# Recognition of KhpA by an antibody Fv

The starting design was an antibody Fv set against a strand and the adjoining helical face of KhpA, an RNA-binding protein from Candidatus Schekmanbacteria.

Target sequence: MKELIQIIVQKLVDKPEEVNISITESESTAIIEISVAKDELGLVIGKKGRIINSIRNIMNAVGRKNRKKVIVGIKE

Starting design: VH: QVQLQESGPGLVKPSETLSLTCTVSGGSSPLSNRILGWIRQPPGKGLEWIGSIFDKDSTDYNPSLKSRVTISVDTSKNQFSLKMNSMTAADTAVYYCARNPDSSGGFRPLSYLHALKYWGQGTLVTVSS VL: QSALTQPPSVSGAPGQRVAISCTGSSAKIGANNDFHWYQQLPRTAPKLLIYGNDERPSGVPDRFSGSQSGTSASLVITGLQPEDEADYFCQSWDYSSDYTVFGTGTKVTVL

The two are predicted to dock like this:
Amino acid sequence: MKELIQIIVQKLVDKPEEVNISITESESTAIIEISVAKDELGLVIGKKGRIINSIRNIMNAVGRKNRKKVIVGIKE
Amino acid sequence: QVQLQESGPGLVKPSETLSLTCTVSGGSSPLSNRILGWIRQPPGKGLEWIGSIFDKDSTDYNPSLKSRVTISVDTSKNQFSLKMNSMTAADTAVYYCARNPDSSGGFRPLSYLHALKYWGQGTLVTVSS
Amino acid sequence: QSALTQPPSVSGAPGQRVAISCTGSSAKIGANNDFHWYQQLPRTAPKLLIYGNDERPSGVPDRFSGSQSGTSASLVITGLQPEDEADYFCQSWDYSSDYTVFGTGTKVTVL
């Protein structure tokens, strides 16, 4: 669901053109790397990870039918 | 390579303030953008989270202890500290400092954020008259 | 504060499988889906054993595995060995209340 994450993250930041989502998949795991403008990492992470955790929860709900573990994080 | 070490008094009188310091060594930037925590363990009992500080100024405390706990950071000394007021015999415990994992390869997975990878060896604090 | 509930003790013979449950007492505790597990050998500091429900740090043997379902987590030790005799604690961060909860602890005895 690269497109869904990209839309969500682009709506969270002021520089949507700098948003890059990379997904690496295996049979059991999907790794989602979120990259944004350097000064906007905090808008995606949120205090103590609250916002990025909400993103992960949404992606886990989407990925449940494919029985894949979802790992979400920030690419620096 | 990251190492944590608690220091401070081993004996505190009732009603007095406990003051502990954790020195963090190794790695680059050992305290910035980290979760730095204090945990205690009464003898023969389980672990109790006291509180944490994130990024030098965002503190969270165990609600049952919040009224008498302060956690602070001194980045110039690579130290963070615990103050706990109004000590009683029930506060006798081993006190640990701890820190979350480092980022690896420019990628920081959310699942690391609140795990405590690095621990000090612990220091026993006895509250006795 | 609420704690994550674990059995006080479990035991097994060498080579056997043991499982340790970790259950939240309310819908908020444990609902954050990140459970971490710690091994504490006698008179030592806790050591991170599993993070993020099922991830092993480098150096942790693959006979240790974790899982999570709802407000509950499980640590499984297969091929139980004498050095696995220790106390085991789960931990979860509550994103709604911004505090950490540790489990009540489980003593694993190797028979």

Antibody residues are marked HC (heavy chain) or LC (light chain) and numbered sequentially along each chain; unmarked residues belong to the target. All structures were modeled, so every effect on binding should be read as a prediction.

CDR-H3 ran along the target's C-terminal segment, where HC Gly106, HC Arg108 and HC Leu110 made main-chain hydrogen bonds with Glu76, Ile74 and Val72, respectively. HC Phe107 lay across the sheet. Acidic residues met the target's basic side chains: HC Asp60 paired with Lys48, LC Asp98 with Arg50, LC Asp34 with Arg56, and LC Asp54 and LC Glu55 with Lys69.

## CDR-H3 along the strand edge

In round 1, HC Leu110→Ile was predicted to be advantageous and became the running best. Both isomers touched Ile52 and Arg56 and bonded to the Val72 backbone, but isoleucine exchanged contact with Asn53 for contact with Val72. Its β-branched shape may have suited this junction of helix and strand. At Lys48, HC Phe54 came into contact and HC Ser58 lost a hydrogen bond.

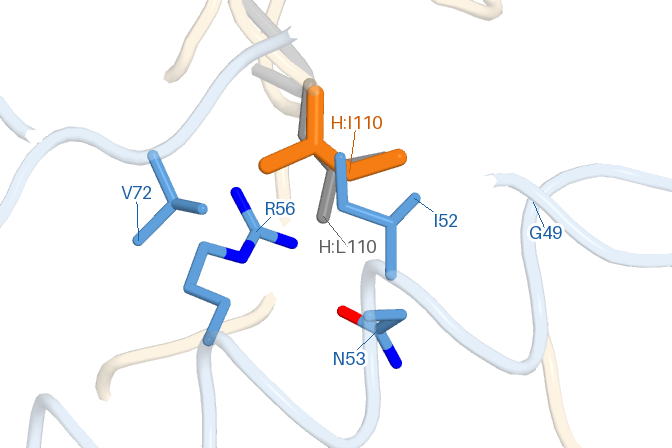
HC Leu110→Ile, with the old side chain gray, the new one orange, and target residues including Ile52, Arg56 and Val72 blue. Throughout, dashed lines are the polar contacts of just the one model drawn; the text goes by what most predictions agree on, which may be fewer bonds.

Round 2 combined HC Gly106→Gln with HC Arg108→Phe. The predicted effect was positive, and both were carried forward. Glutamine lost the main-chain bond to Glu76, while phenylalanine kept the bond to Ile74 but gave up a salt bridge that arginine had by then formed with Glu76. These losses did not explain the gain, and neither mutation could be credited alone.

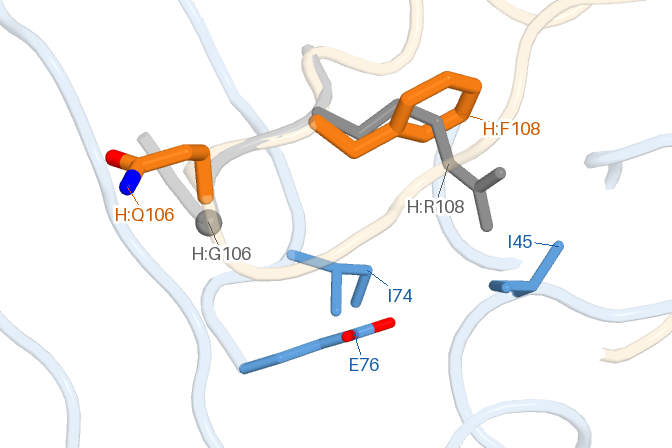
HC Arg108→Phe and HC Gly106→Gln beside Ile45, Ile74 and Glu76.

HC Ser111→Glu, in round 3, was predicted to be harmful and was dropped. Serine had only grazed Arg56; glutamate formed a salt bridge with it, while HC Ile110 lost its packing against Val72. Since Arg56 already had a partner in LC Asp34, another carboxylate may not have repaid the cost of shedding its water.

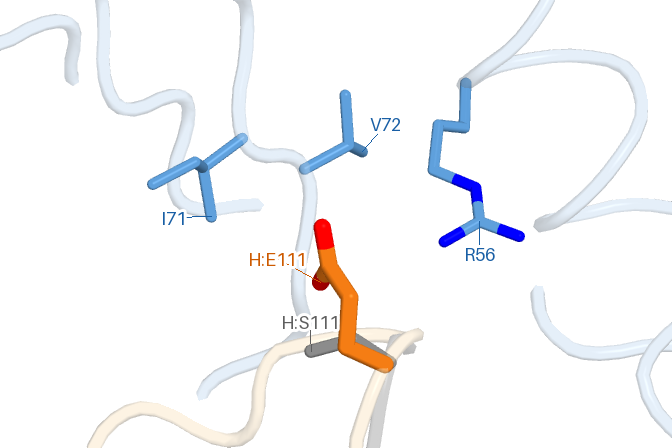
HC Ser111→Glu with Arg56, Ile71 and Val72.

## Around Lys48 and Arg50

Round 4 introduced HC Asp55→Ser and HC Asp60→Tyr in CDR-H2, a pair predicted to be severely damaging and not retained. Neither residue at HC 55 touched the target consistently. Tyrosine still lay against Lys48 but could not replace the salt bridge, and LC Trp93 lost contact with that lysine. Removing its polar partner was a plausible cause, although the mutations were not separated.

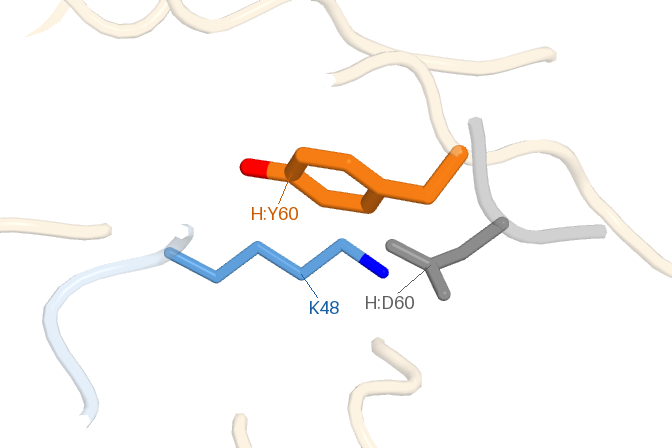
HC Asp60→Tyr next to Lys48.

In round 5, the reversion HC Gln106→Gly came with LC Trp93→Tyr in CDR-L3. Together they were predicted to be helpful, and both entered the running best. Glycine recovered the main-chain bond to Glu76, and HC Phe108 settled against the same residue. Tyrosine only brushed Lys48, where tryptophan had rested, but HC Ser58 regained its hydrogen bond there. HC Ile110 shifted its packing from Val72 to Asn53. Either mutation could have supplied the benefit.

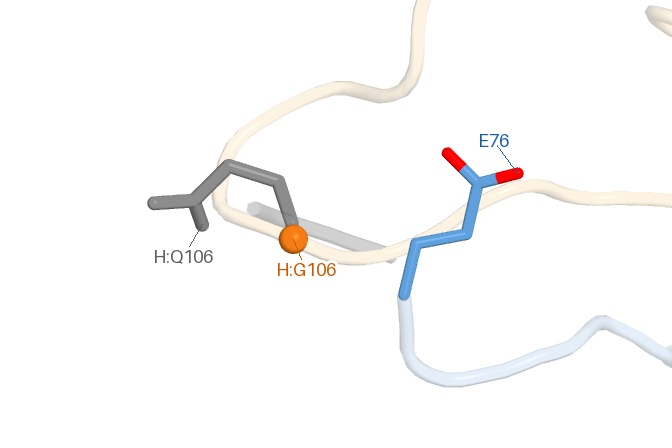
HC Gln106→Gly next to Glu76.

HC Asp60→Thr and the CDR-L1 mutation LC Asp34→Glu, paired in round 6, were predicted to be tolerated, leaving the running best unchanged. Threonine replaced the salt bridge to Lys48 with a hydrogen bond, and the longer glutamate preserved the bridge to Arg56. Set beside round 4, this suggested that a small polar partner could serve Lys48 even without a charge.

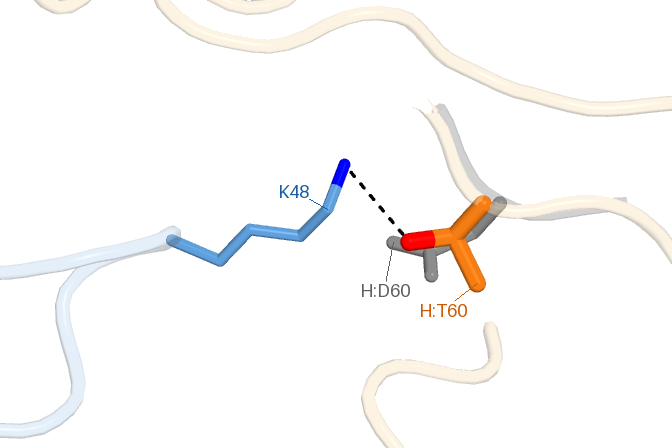
HC Asp60→Thr beside Lys48.

For LC Asp98→Glu in round 7, the predicted effect was neutral, and aspartate stayed. This CDR-L3 carboxylate switched its salt bridge from Arg50 to Lys48, and LC Tyr95 lost its backbone hydrogen bond to Arg50. One basic partner apparently served about as well as the other.

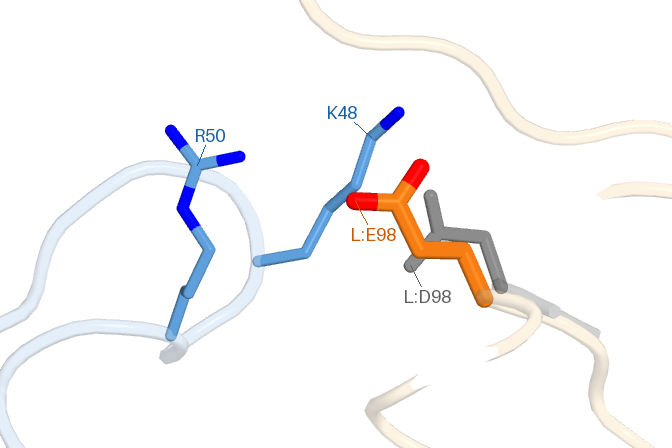
LC Asp98→Glu with Lys48 and Arg50.

## The helical face and its neighboring strand

Round 8 joined HC Ile110→Leu to LC Tyr95→Phe; the pair was predicted to be harmless but was not adopted. Leucine reproduced the contacts of isoleucine. Phenylalanine, like tyrosine, covered Gly49, Arg50 and Asn53, which suggested that the hydroxyl was dispensable. The contacts did not show why reversing round 1 carried no net cost here.

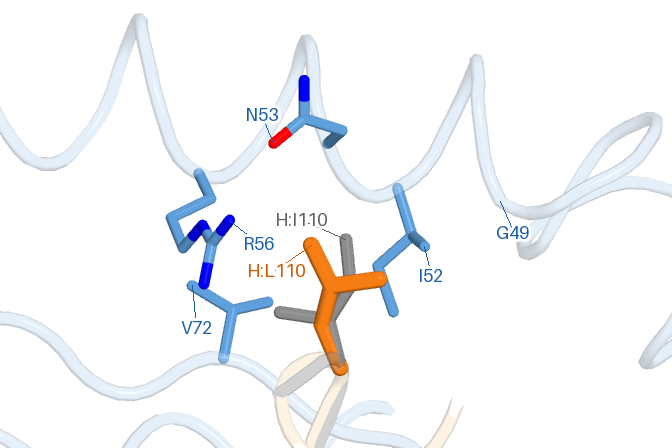
HC Ile110→Leu among Ile52, Asn53, Arg56 and Val72.

The predicted effect of HC Ile110→Pro in round 9 was negative, so isoleucine remained. Proline still fitted against Ile52, Asn53 and Arg56, but the main-chain bond to Val72 disappeared. Unlike leucine and isoleucine, proline has no amide hydrogen to donate, which probably weakened the strand pairing. The salt bridge from LC Glu55 to Lys69 was also lost.

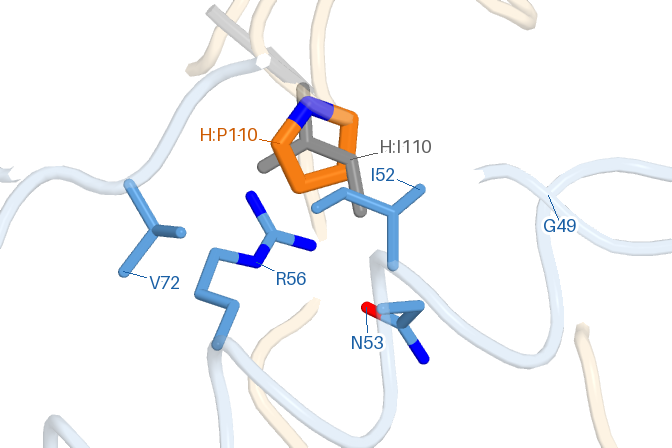
HC Ile110→Pro among Ile52, Asn53, Arg56 and Val72.

Round 10 brought HC Phe108→Ile with LC Tyr95→Phe, a combination predicted to be highly damaging and discarded. Isoleucine held the backbone bond to Ile74 but no longer lay against Glu76, and LC Phe95 lost its hold on Arg50. Because the LC mutation had been tolerated in round 8, suspicion fell mainly on the loss of the ring at HC 108.

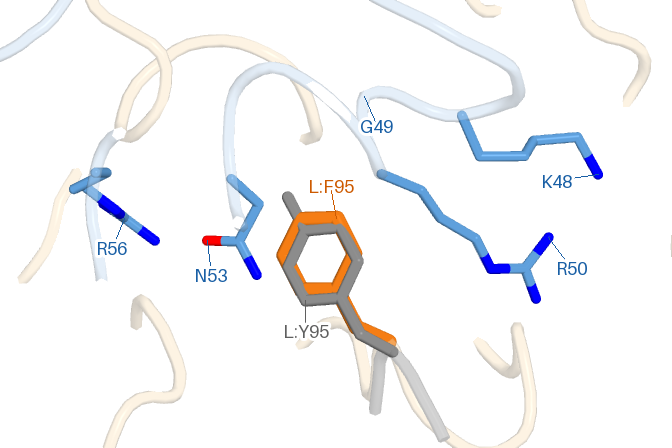
LC Tyr95→Phe with Gly49, Arg50 and Asn53.

HC Leu113→Pro and LC Tyr95→Val followed in round 11. They were predicted to be harmful and were set aside. Proline made contact with Gly49 and Asn53, whereas leucine had only skimmed Lys48 and Gly49. Valine, however, kept none of the tyrosine's contacts, and HC Gly106 lost its bond to Glu76. The short side chain may have been unable to reach the surface that the ring had covered.

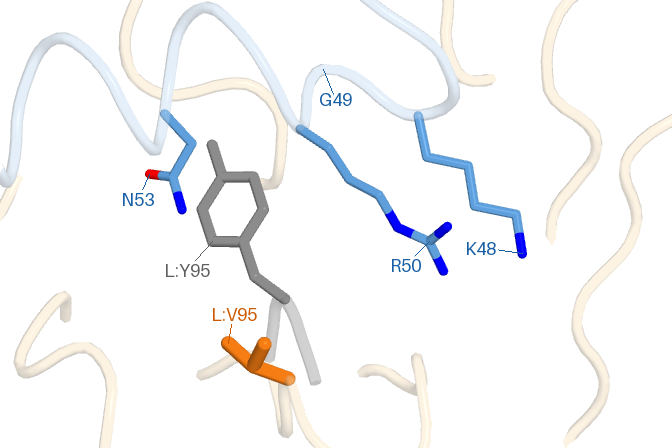
LC Tyr95→Val with Lys48, Gly49, Arg50 and Asn53.

In round 12, LC Asn32→Asp with LC Tyr95→Phe was predicted to be tolerated, without displacing the running best. In CDR-L1, aspartate hydrogen-bonded to Asn53, where asparagine had engaged Asn57. Phenylalanine kept Gly49 and Asn53 but released Arg50. The same release had occurred in round 10, so it seemed unlikely to explain that round's large penalty alone.

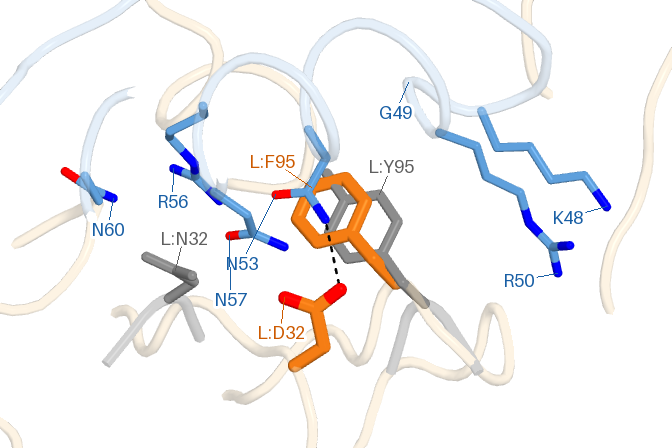
LC Tyr95→Phe and LC Asn32→Asp with Gly49, Arg50, Asn53 and Asn57.

Round 13 paired HC Phe108→Val with LC Tyr95→Phe. The predicted effect was strongly negative, and neither was kept. Valine preserved the bond to Ile74 but lost contact with Glu76, just as isoleucine had. LC Phe95 retained its packing, though not the backbone bond to Arg50. The repeated pattern suggested that β-branched aliphatic residues were poor substitutes for the ring at HC 108, although neither was tried alone.

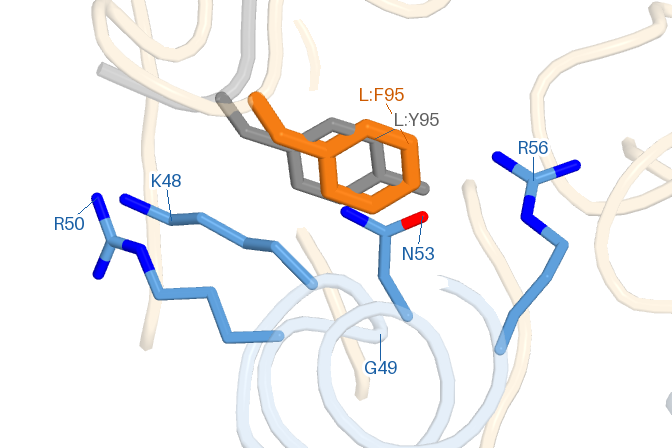
LC Tyr95→Phe beside Gly49, Arg50, Asn53 and Arg56.

## CDR-H3 and CDR-L3 across the site

HC Gly106→Pro and LC Tyr93→Leu, in round 14, were predicted to be very harmful and went no further. Proline lost the main-chain bond to Glu76, and leucine lost the tyrosine's light touch on Lys48. The salt bridge between HC Arg34 and Glu76 also broke, while HC Phe54 and HC Ser58 let go of Lys48. Both regions were disturbed, so the penalty could not be assigned to either mutation.

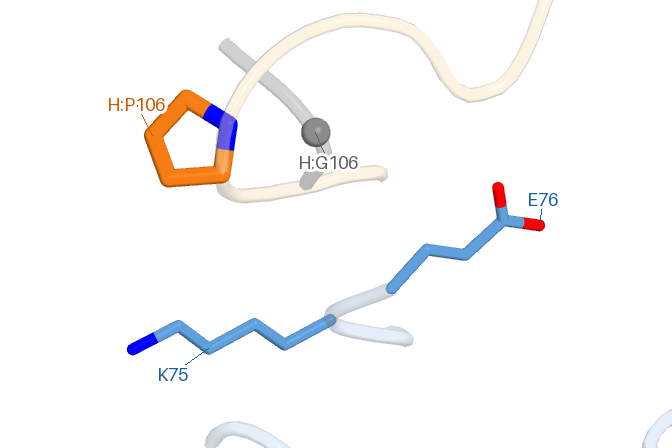
HC Gly106→Pro beside Lys75 and Glu76.

Round 15 combined HC Phe108→Asp with HC Leu113→Lys, for a sharply negative predicted effect; the running best stood. Aspartate lost both the Glu76 contact and the backbone bond to Ile74, while lysine lay against Arg56, away from the loop that leucine had skimmed. The antibody shifted on the target. Each new charge had been introduced near a like charge, which may have encouraged the movement.

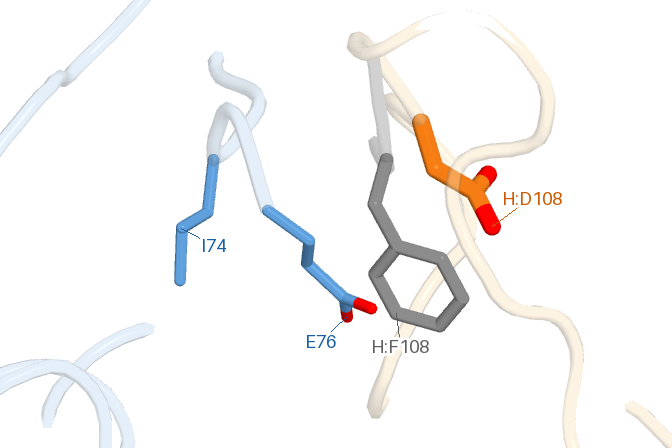
HC Phe108→Asp with Ile74 and Glu76.

In round 16, HC Gly106→His and LC Tyr95→Trp were predicted to be damaging and were not carried forward. Tryptophan preserved the tyrosine's contacts. Histidine, like glutamine and proline before it, lacked the backbone bond to Glu76, which also lost its contacts with HC Arg34 and HC Phe108. This pointed to HC 106 as the likelier source of the penalty.

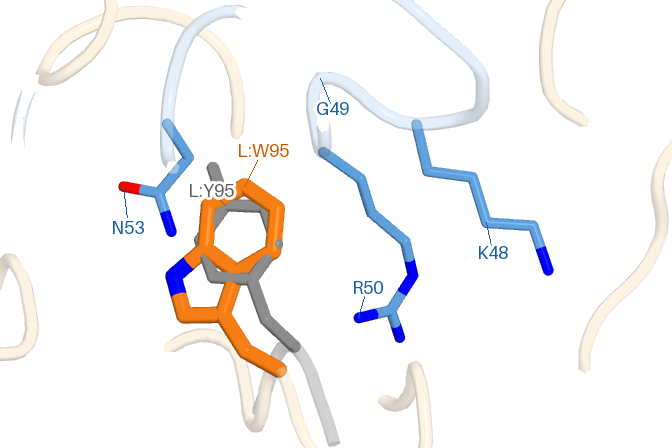
LC Tyr95→Trp with Lys48, Gly49, Arg50 and Asn53.

LC Asp98→Arg, the sole mutation of round 17, was predicted to be severely harmful and was rejected. The salt bridge to Arg50 gave way to a close approach of positive charges, and new contacts from HC Ile35 and HC Ser52 to Lys48 did not compensate. Since glutamate had been tolerated here, charge reversal was the simplest explanation.

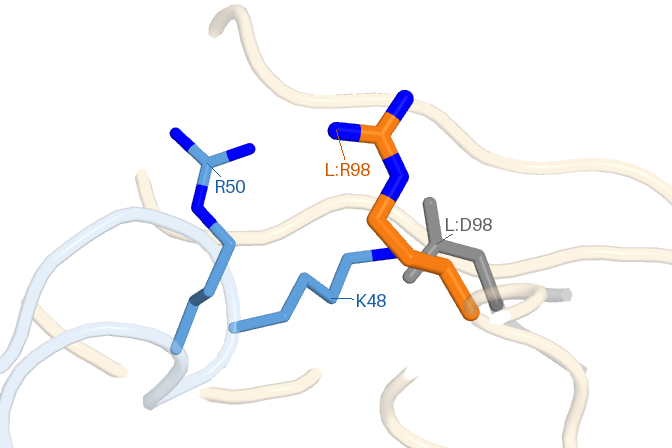
LC Asp98→Arg beside Lys48 and Arg50.

Round 18 introduced HC Phe107→His and HC Ser111→Leu. The pair was predicted to be highly damaging and was not kept. Phenylalanine had covered Ile31, Glu33, Ile71 and Gly73, whereas histidine found no lasting contact. Leucine merely traded a glancing contact with Arg56 for one with Val72. The smaller, more polar ring at HC 107 was probably a poor match for this largely nonpolar patch.

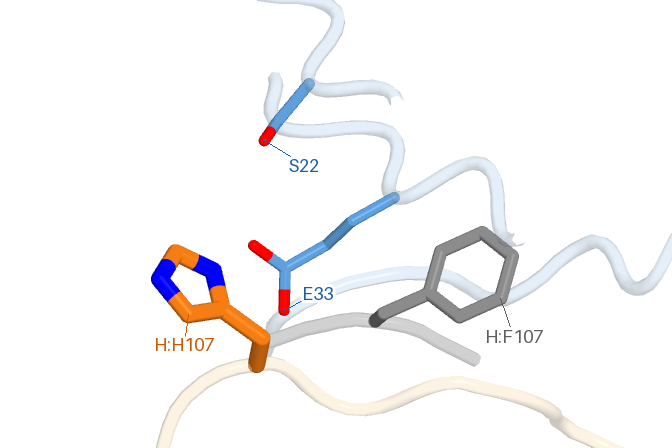
HC Phe107→His with Ser22 and Glu33, the old binder superimposed on the new pose.

## The interface as a whole

The best design overall came from round 5. It carried HC Arg108→Phe, HC Leu110→Ile and LC Trp93→Tyr, a set predicted to be strongly advantageous over the start, and its interface was modeled with confidence.

Final design: VH: QVQLQESGPGLVKPSETLSLTCTVSGGSSPLSNRILGWIRQPPGKGLEWIGSIFDKDSTDYNPSLKSRVTISVDTSKNQFSLKMNSMTAADTAVYYCARNPDSSGGFFPISYLHALKYWGQGTLVTVSS VL: QSALTQPPSVSGAPGQRVAISCTGSSAKIGANNDFHWYQQLPRTAPKLLIYGNDERPSGVPDRFSGSQSGTSASLVITGLQPEDEADYFCQSYDYSSDYTVFGTGTKVTVL

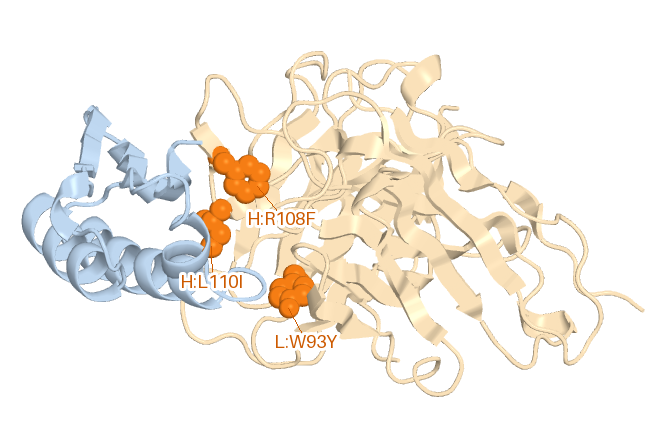
The final complex, with the target pale blue, the binder pale orange, and side chains that differ from the start as orange spheres.

The predictions favored a CDR-H3 whose backbone paired with Val72, Ile74 and Glu76. That arrangement was best served by glycine at HC 106, phenylalanines at HC 107 and HC 108, and isoleucine, or perhaps leucine, at HC 110. Over Gly49, Arg50 and Asn53, they favored an aromatic ring at LC 95, with or without a hydroxyl. The target's basic residues were suited by a carboxylate at LC 98 and aspartate or threonine at HC 60, alongside acidic partners for Arg56 and Lys69.

The clearest things to avoid, each isolated by a single mutation, were arginine at LC 98, proline at HC 110 and glutamate at HC 111. Paired mutations also argued against aspartate or β-branched residues at HC 108, proline or histidine at HC 106, histidine at HC 107, tyrosine at HC 60 and valine at LC 95. In these models, preserving backbone pairing, aromatic cover and complementary charge appeared to matter more than adding contacts.